Researcher: How does a small helical protein grip a surface where acidic side chains crowd around a few greasy ones? That is the problem posed by a site on this bacterial SUF system NifU family Fe-S cluster assembly protein, and the candidate is a 92-residue minibinder.

The target sequence is: MESLDELYHEVILDHFSNPRCKGEMRNPDASVEVYNPLCGDRVEVMVQVGDDGTIKDISFEGSGCSISQASASMMAEICEGLALDDVVKLYDMFDHLVKKGREGYSEEELEELGDALALEGVRKFPARIRCAVLAWEALREALSKARGGAS

The starting binder is: RLFSPRFREILKEWLRRKLRSGDDLTESLASLSAFRTRRAMRFLVDVVRSLGGEEIDQILRAAEEGAADHPDADVREFFARFAREYRRRAAQ

Computed backbone of the complex, before any changes:
């Protein structure tokens, strides 16, 4: 096992054991729950969108493997306060990273994923890719609902 | 910032474990060559600067040895850039 793999695994376990932004949201603008039937992972993402078009607040709930819960924690932490267009860009980049790897993005662009870069190695385990993206899919859908409700 | 404050602490403790292990420190640190961008290098230097003086000295010696002698050219370049960035920041 290479030393860097050990480091990334510790980051994943930290997010799983000490999740950021986990909890119920009182008055979300949108709430979306997604489920992975293959492994039983469940993630609910709740958002409030400010009048300026940014994520005012974001939270998640759920249960499942360490990858799905850590990914939700990483996602919530990096997306809080961002403009919705920037969140969509992060979603596209993260989805690409865990499915296809780094090609098509500069190293500088990939750095915007922060701690979520620790999940890059999931690509080697196809059964785990769904776990990694589950929260991000819920977020994308939640933002779509929040935009549609506001129009 | 590139990574969370908690990631910073995890990397810091990881470095301390490598320092304590008794293994070849240069080879233990070689995996950090995955930190390829200027921002990632600055982050790594910031973490190392938060260590104690003796810990820092050991890491710098390992980096200078790696820059000179590591068999992988990309790893040599990583260590050279790390040592250069550390010295540049320390002079400011």
């Amino acid at each position: 096992m290479e030393s860097l793999d050990e480091l990334y695994h510790e980051v994943i376990l930290d997010h799983f054991s000490n999740p950021r932004c986990k909890g119920e949201m009182r008055n979300p603008d949108a709430s979306v729950e997604v489920y992975n039937p293959l492994c039983g992972d469940r993630v609910e993402v709740m958002v409030q969108v400010g009048d300026d078009g940014t994520i005012k607040d974001i939270s998640f709930e759920g249960s499942g493997c360490s990858i799905s819960q850590a990914s939700a924690s990483m996602m919530a932490e990096i997306c809080e306060g961002l403009a919705l267009d920037d969140v969509v860009k992060l979603y596209d980049m993260f989805d690409h990273l865990v499915k296809k790897g780094r090609e098509g993005y500069s190293e500088e662009e990939l750095e915007e994923l922060g701690d979520a870069l620790a999940l890059e190695g999931v690509r080697k385990f196809p059964a785990r890719i769904r776990c990694a993206v589950l929260a991000w899919e819920a977020l994308r859908e939640a933002l779509s609902k929040a935009r549609g409700g506001a129009s | 910032r590139l990574f969370s404050p908690r990631f910073r602490e995890i990397l810091k403790e990881w470095l301390r474990r490598k320092l304590r292990s008794g293994d070849d420190l240069t080879e233990s640190l070689a995996s950090l060559s995955a930190f390829r961008t200027r921002r990632a290098m600055r982050f790594l230097v910031d973490v190392v600067r938060s260590l104690g003086g003796e810990e820092i000295d050991q890491i710098l010696r390992a980096a200078e040895e790696g820059a000179a002698d590591h068999p992988d050219a990309d790893v040599r370049e990583f260590f050279a850039r790390f040592a250069r960035e550390y010295r540049r920041r320390a002079a400011q």

Modeller: Every structure and outcome here is a prediction, with no measured affinity behind it. The binder's opening loop and first helix lie along the target's L7, V11, G114 and L117, while its basic residues pair with nearby acids. Each round is compared with the reference, the best design so far.

Researcher: The first round combines A34M and R39E in the binder. What happens?

Modeller: The pair is predicted to bind far worse. In a binder loop, M34 reaches the target's L4 and R102, where alanine only grazed L4. On the third helix, however, R39 loses its salt bridge to the target's E112, and the new glutamate sits by the target's E111. Charge repulsion is a plausible cause, though the replacements cannot be separated.

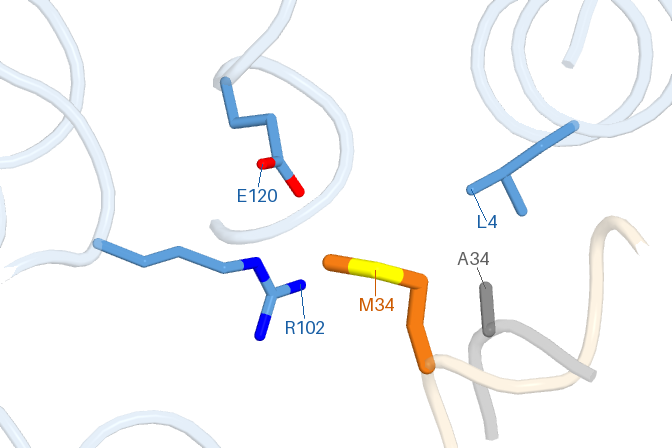
A34M beside the target's L4, R102 and E120, with the old side chain gray, the new one orange and target residues blue. These views use one predicted model apiece and draw its polar contacts as dashes; the discussion ignores those that don't recur across predictions.

Researcher: What about A34P with A40Q?

Modeller: This comes out ahead in the prediction and becomes the reference. P34 rests against the target's L4, and Q40, on the third helix, brushes the target's L117 as well as E111. The binder's F7 also gains contact with the target's Y8, and its R39 with E111. Proline may stiffen the loop while offering a nonpolar ring, but the credit belongs to the pair.

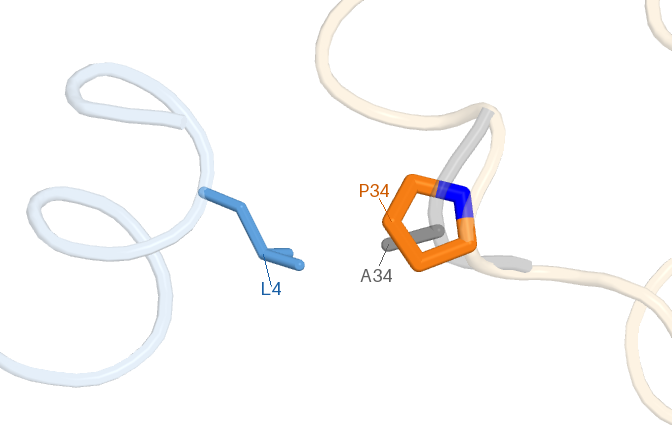
A34P beside the target's L4.

Researcher: And F3K with S4K, in the binder's opening loop?

Modeller: Predicted binding is far worse. In the reference, F3 covers the target's G114 and L117, and S4 hydrogen-bonds to the target's D115, including through the backbone. The lysine variant has no reliable placement, so its contacts cannot be described. Extra positive charge apparently does not compensate, even on an acidic target.

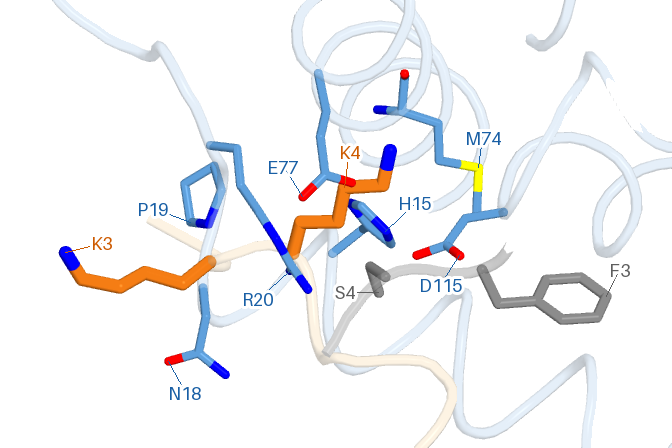
S4K and F3K laid onto the earlier design's pose, near target residues including R20, E77 and D115.

Researcher: How does L11E fare on the binder's first helix?

Modeller: It falls far behind in the prediction. Glutamate still meets the target's L7, as leucine did, while the binder's R6 loses contact with the target's R20. The likely cost is desolvation: a carboxylate pressed against leucine gives up water and receives no polar partner in return.

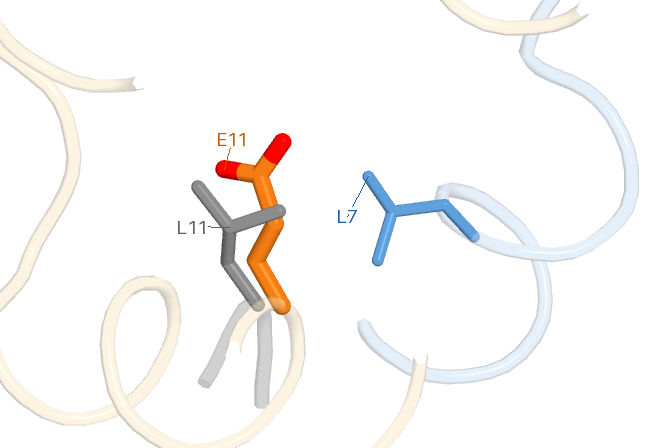
L11E beside the target's L7.

Researcher: What does F7M do on the same helix?

Modeller: The methionine version is predicted to bind far worse. F7 spans the target's L7, Y8, V11 and D115, whereas M7 keeps only L7 and V11. The binder's F3 also slips off the target's L117, although its S31 gains a backbone hydrogen bond to the target's L4. I infer that the broad, rigid ring fills this space in a way a flexible chain cannot.

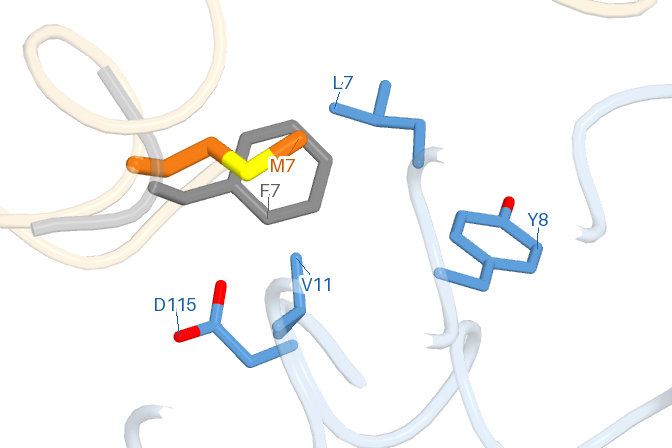
F7M with the target's L7, Y8, V11 and D115.

Researcher: Next is F3A together with A30D.

Modeller: That variant comes out far behind in the prediction. A3 leaves the target's G114 and L117 and merely skims D115, and the binder's F7 loses the target's Y8 and D115. On the second helix, A30 had slight contact with the target's M1, while D30 has no lasting partner. Removing the ring may loosen neighbouring packing, but the added acid could contribute too.

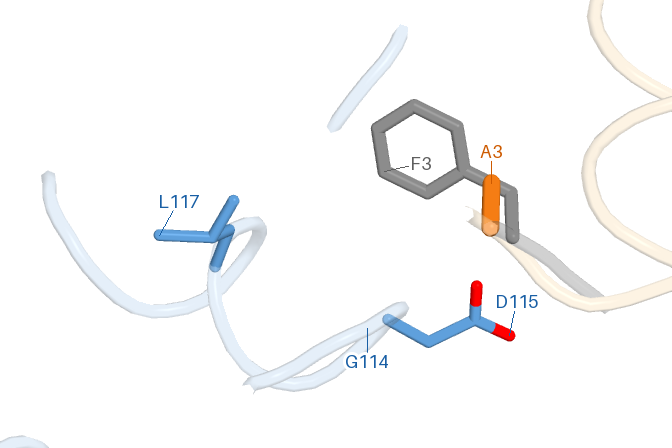
F3A with the target's G114, D115 and L117.

Researcher: And R6K with R17N, both on the binder's first helix?

Modeller: Together they are predicted to bind worse. R6 forms a salt bridge with the target's D14 and lies against its R20, despite their like charges. K6 only touches D14. N17 gives up the salt bridge from R17 to the target's E10. The binder's R36 gains one with the target's E107, which seemingly does not offset those losses.

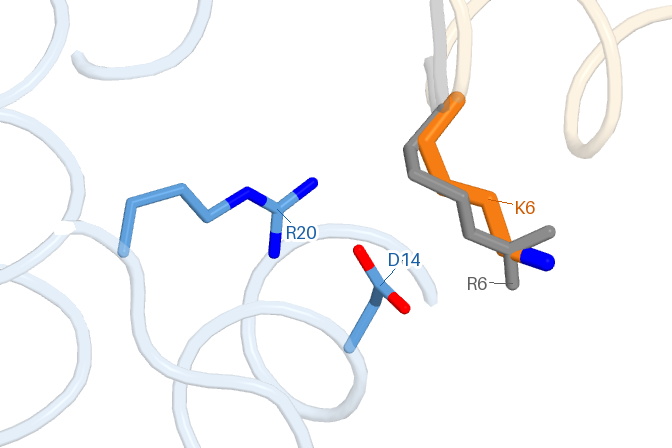
R6K with the target's D14 and R20.

Researcher: What follows from S4Y and F7K?

Modeller: The prediction puts them far behind, without a dependable arrangement of the complex. The reference uses S4 to hydrogen-bond to the target's D115 and F7 to cover the patch around its V11. Bulk at the first position and charge at the second could each be disruptive, but no new contacts are available to show it.

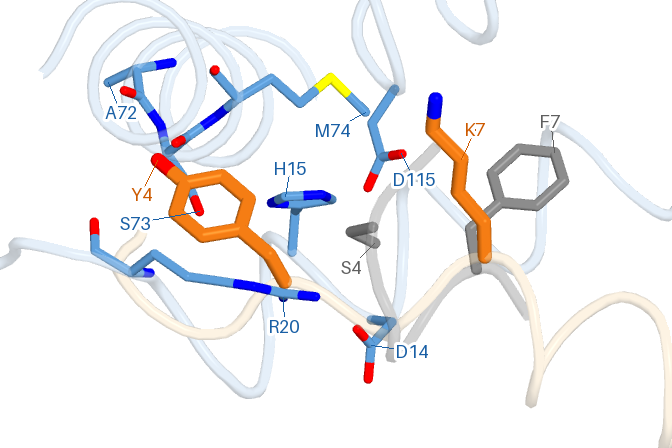
F7K and S4Y laid onto the earlier design's pose, near target residues including D14, H15 and D115.

Researcher: How about S28V, on the binder's second helix?

Modeller: Valine is predicted to bind better, and it joins P34 and Q40 in the reference. Serine had no persistent target contact, and V28 only grazes the target's S3. The binder's R36 now leans on the target's E107, while its I10 loses the target's E10. These small shifts do not really explain the gain.

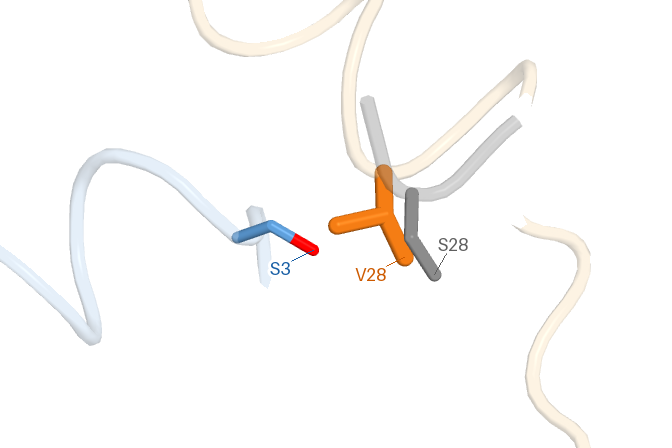
S28V beside the target's S3.

Researcher: What if the binder takes S4K and R6K together?

Modeller: It is predicted to bind far worse. K4 reaches the target's E77 and keeps the backbone hydrogen bond to D115, but serine's other bond to D115 disappears. K6 touches the target's D14 without a salt bridge and leaves R20. A new backbone bond from the binder's R1 to the target's G114 does not rescue it. Precise polar geometry seems to matter more than net charge here.

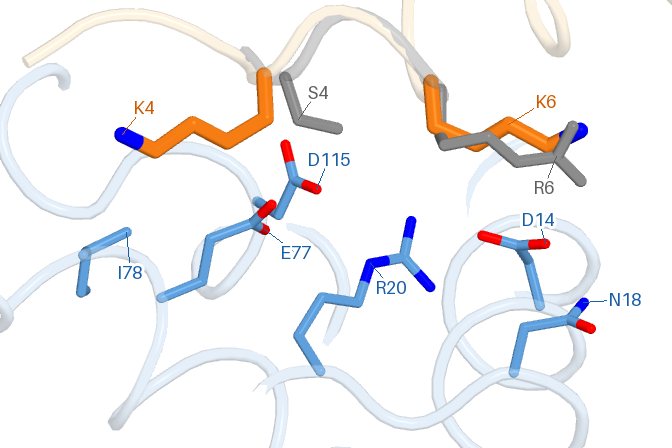
S4K and R6K near target residues including D14, R20, E77 and D115.

Researcher: The next round pairs R1E with L32A.

Modeller: In the prediction, this lands far behind. R1, at the binder's tip, rested on the target's L82, and L32, on the second helix, brushed the target's L4 and L7. Neither new residue holds a contact. The binder's S31, P34 and R36 also lose the target's S3, L4 and E107 respectively, though its W14 picks up E6. The smaller alanine might unsettle that region, but the charge reversal is equally suspect.

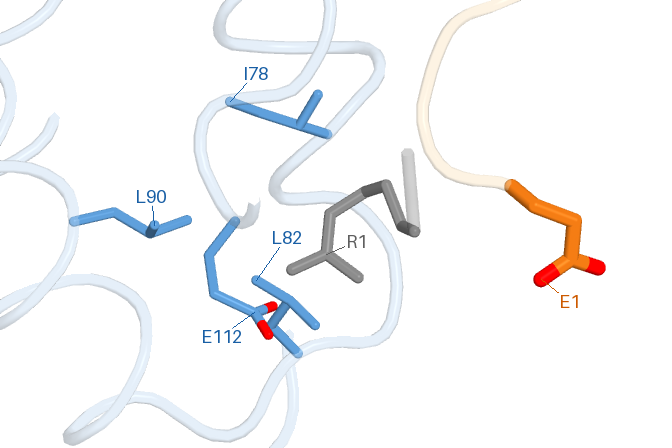
R1E with the target's I78, L82, L90 and E112.

Researcher: What does F3L do by itself?

Modeller: Leucine is predicted to bind worse. It stays against the target's G114 but no longer reaches L117. Glycine has no side chain, so a flat ring can lie close to its backbone. This lone replacement suggests that the position needs phenylalanine's shape and reach as well as its greasiness.

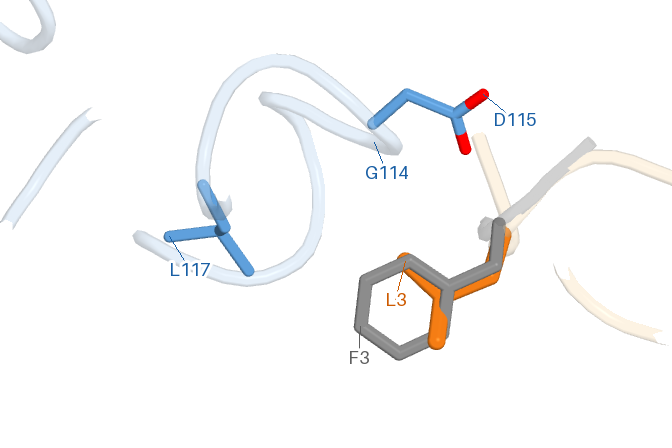
F3L with the target's G114, D115 and L117.

Researcher: And L2I with F3R?

Modeller: They come out far behind in the prediction. I2 loses leucine's contact with the target's E111, and R3 keeps G114 but misses L117. The binder's S4 also loses its backbone bond to the target's D115, and its F7 loses Y8. The opening loop appears to work as a unit, though either replacement could be disturbing it.

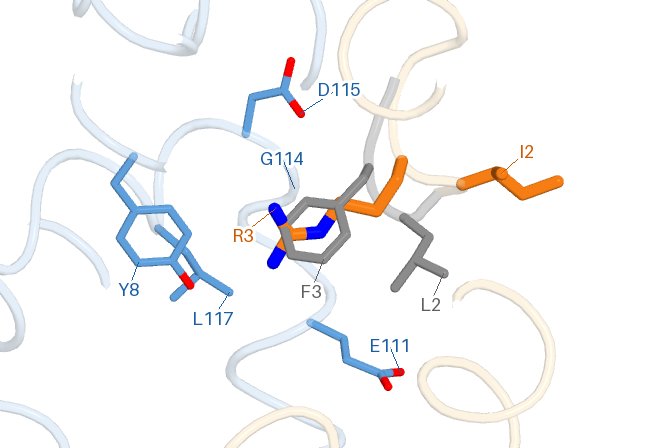
F3R and L2I with the target's Y8, E111, G114, D115 and L117.

Researcher: What about D46E, on the binder's third helix?

Modeller: Predicted binding is about the same, so the reference stays. Neither acid makes a sustained contact with the target, which fits the neutral result. The binder's R1 gains a hydrogen bond to the backbone of the target's E80, with no apparent benefit.

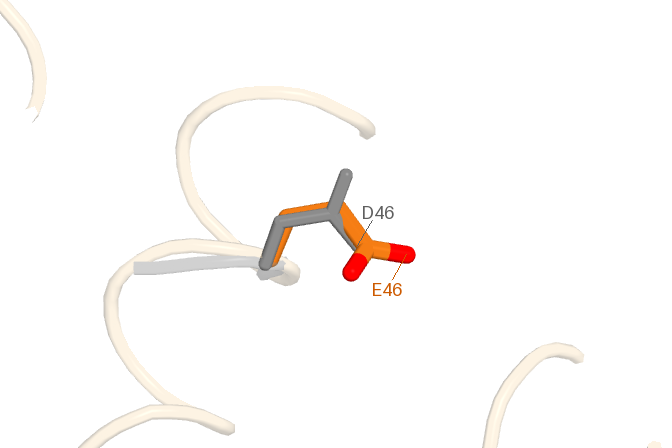
D46E, with no target residue close enough to be drawn.

Researcher: How does the binder take L11W?

Modeller: It is predicted to bind worse. Tryptophan adds the target's L4 to the existing L7 contact, and the binder's I10, W14 and S31 gain interactions with the target's E10, E6 and S3 respectively. Yet the binder's F3 loses L117 and its R36 loses E107. The larger ring may shift the binder's seating. Taken with L11E, this suggests a position suited to a medium-sized nonpolar residue.

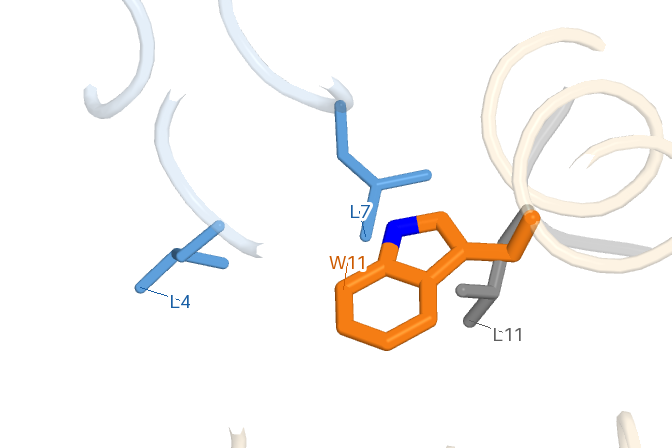
L11W with the target's L4 and L7.

Researcher: Which design is best overall, then?

Modeller: The one carrying S28V, A34P and A40Q. It is predicted to bind far better than the start, and its modelled interface is confident.

Its sequence is: RLFSPRFREILKEWLRRKLRSGDDLTEVLASLSPFRTRRQMRFLVDVVRSLGGEEIDQILRAAEEGAADHPDADVREFFARFAREYRRRAAQ

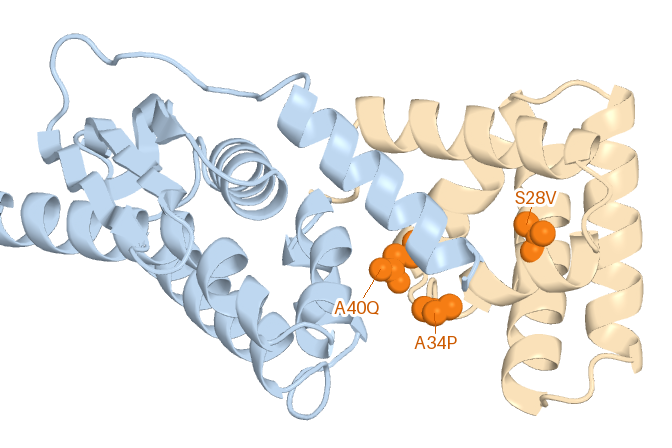
The final complex, with the target pale blue, the binder pale orange and side chains that differ from the start as orange spheres.

Researcher: What does this target want from a binder?

Modeller: The predictions favor a closely fitted nonpolar centre. That means phenylalanine at binder position 3 over the target's G114 and L117, phenylalanine at 7 across its L7, Y8, V11 and D115, and leucine at 11 against its L7. The binder's I10 and W14 extend this surface, though neither is varied here.

Around that centre, the favored design has a small hydrogen-bonding serine at 4 for the target's D115, and arginines at 6, 17 and 39 facing the target's D14, E10 and E111/E112. Support for those choices comes only from combined replacements. At the edge, the predictions favor valine at 28, and proline at 34 together with glutamine at 40.

They argue against replacing either phenylalanine, putting charge or extra bulk at 11, turning basic interface residues acidic, or adding lysines simply because the target is rich in acids.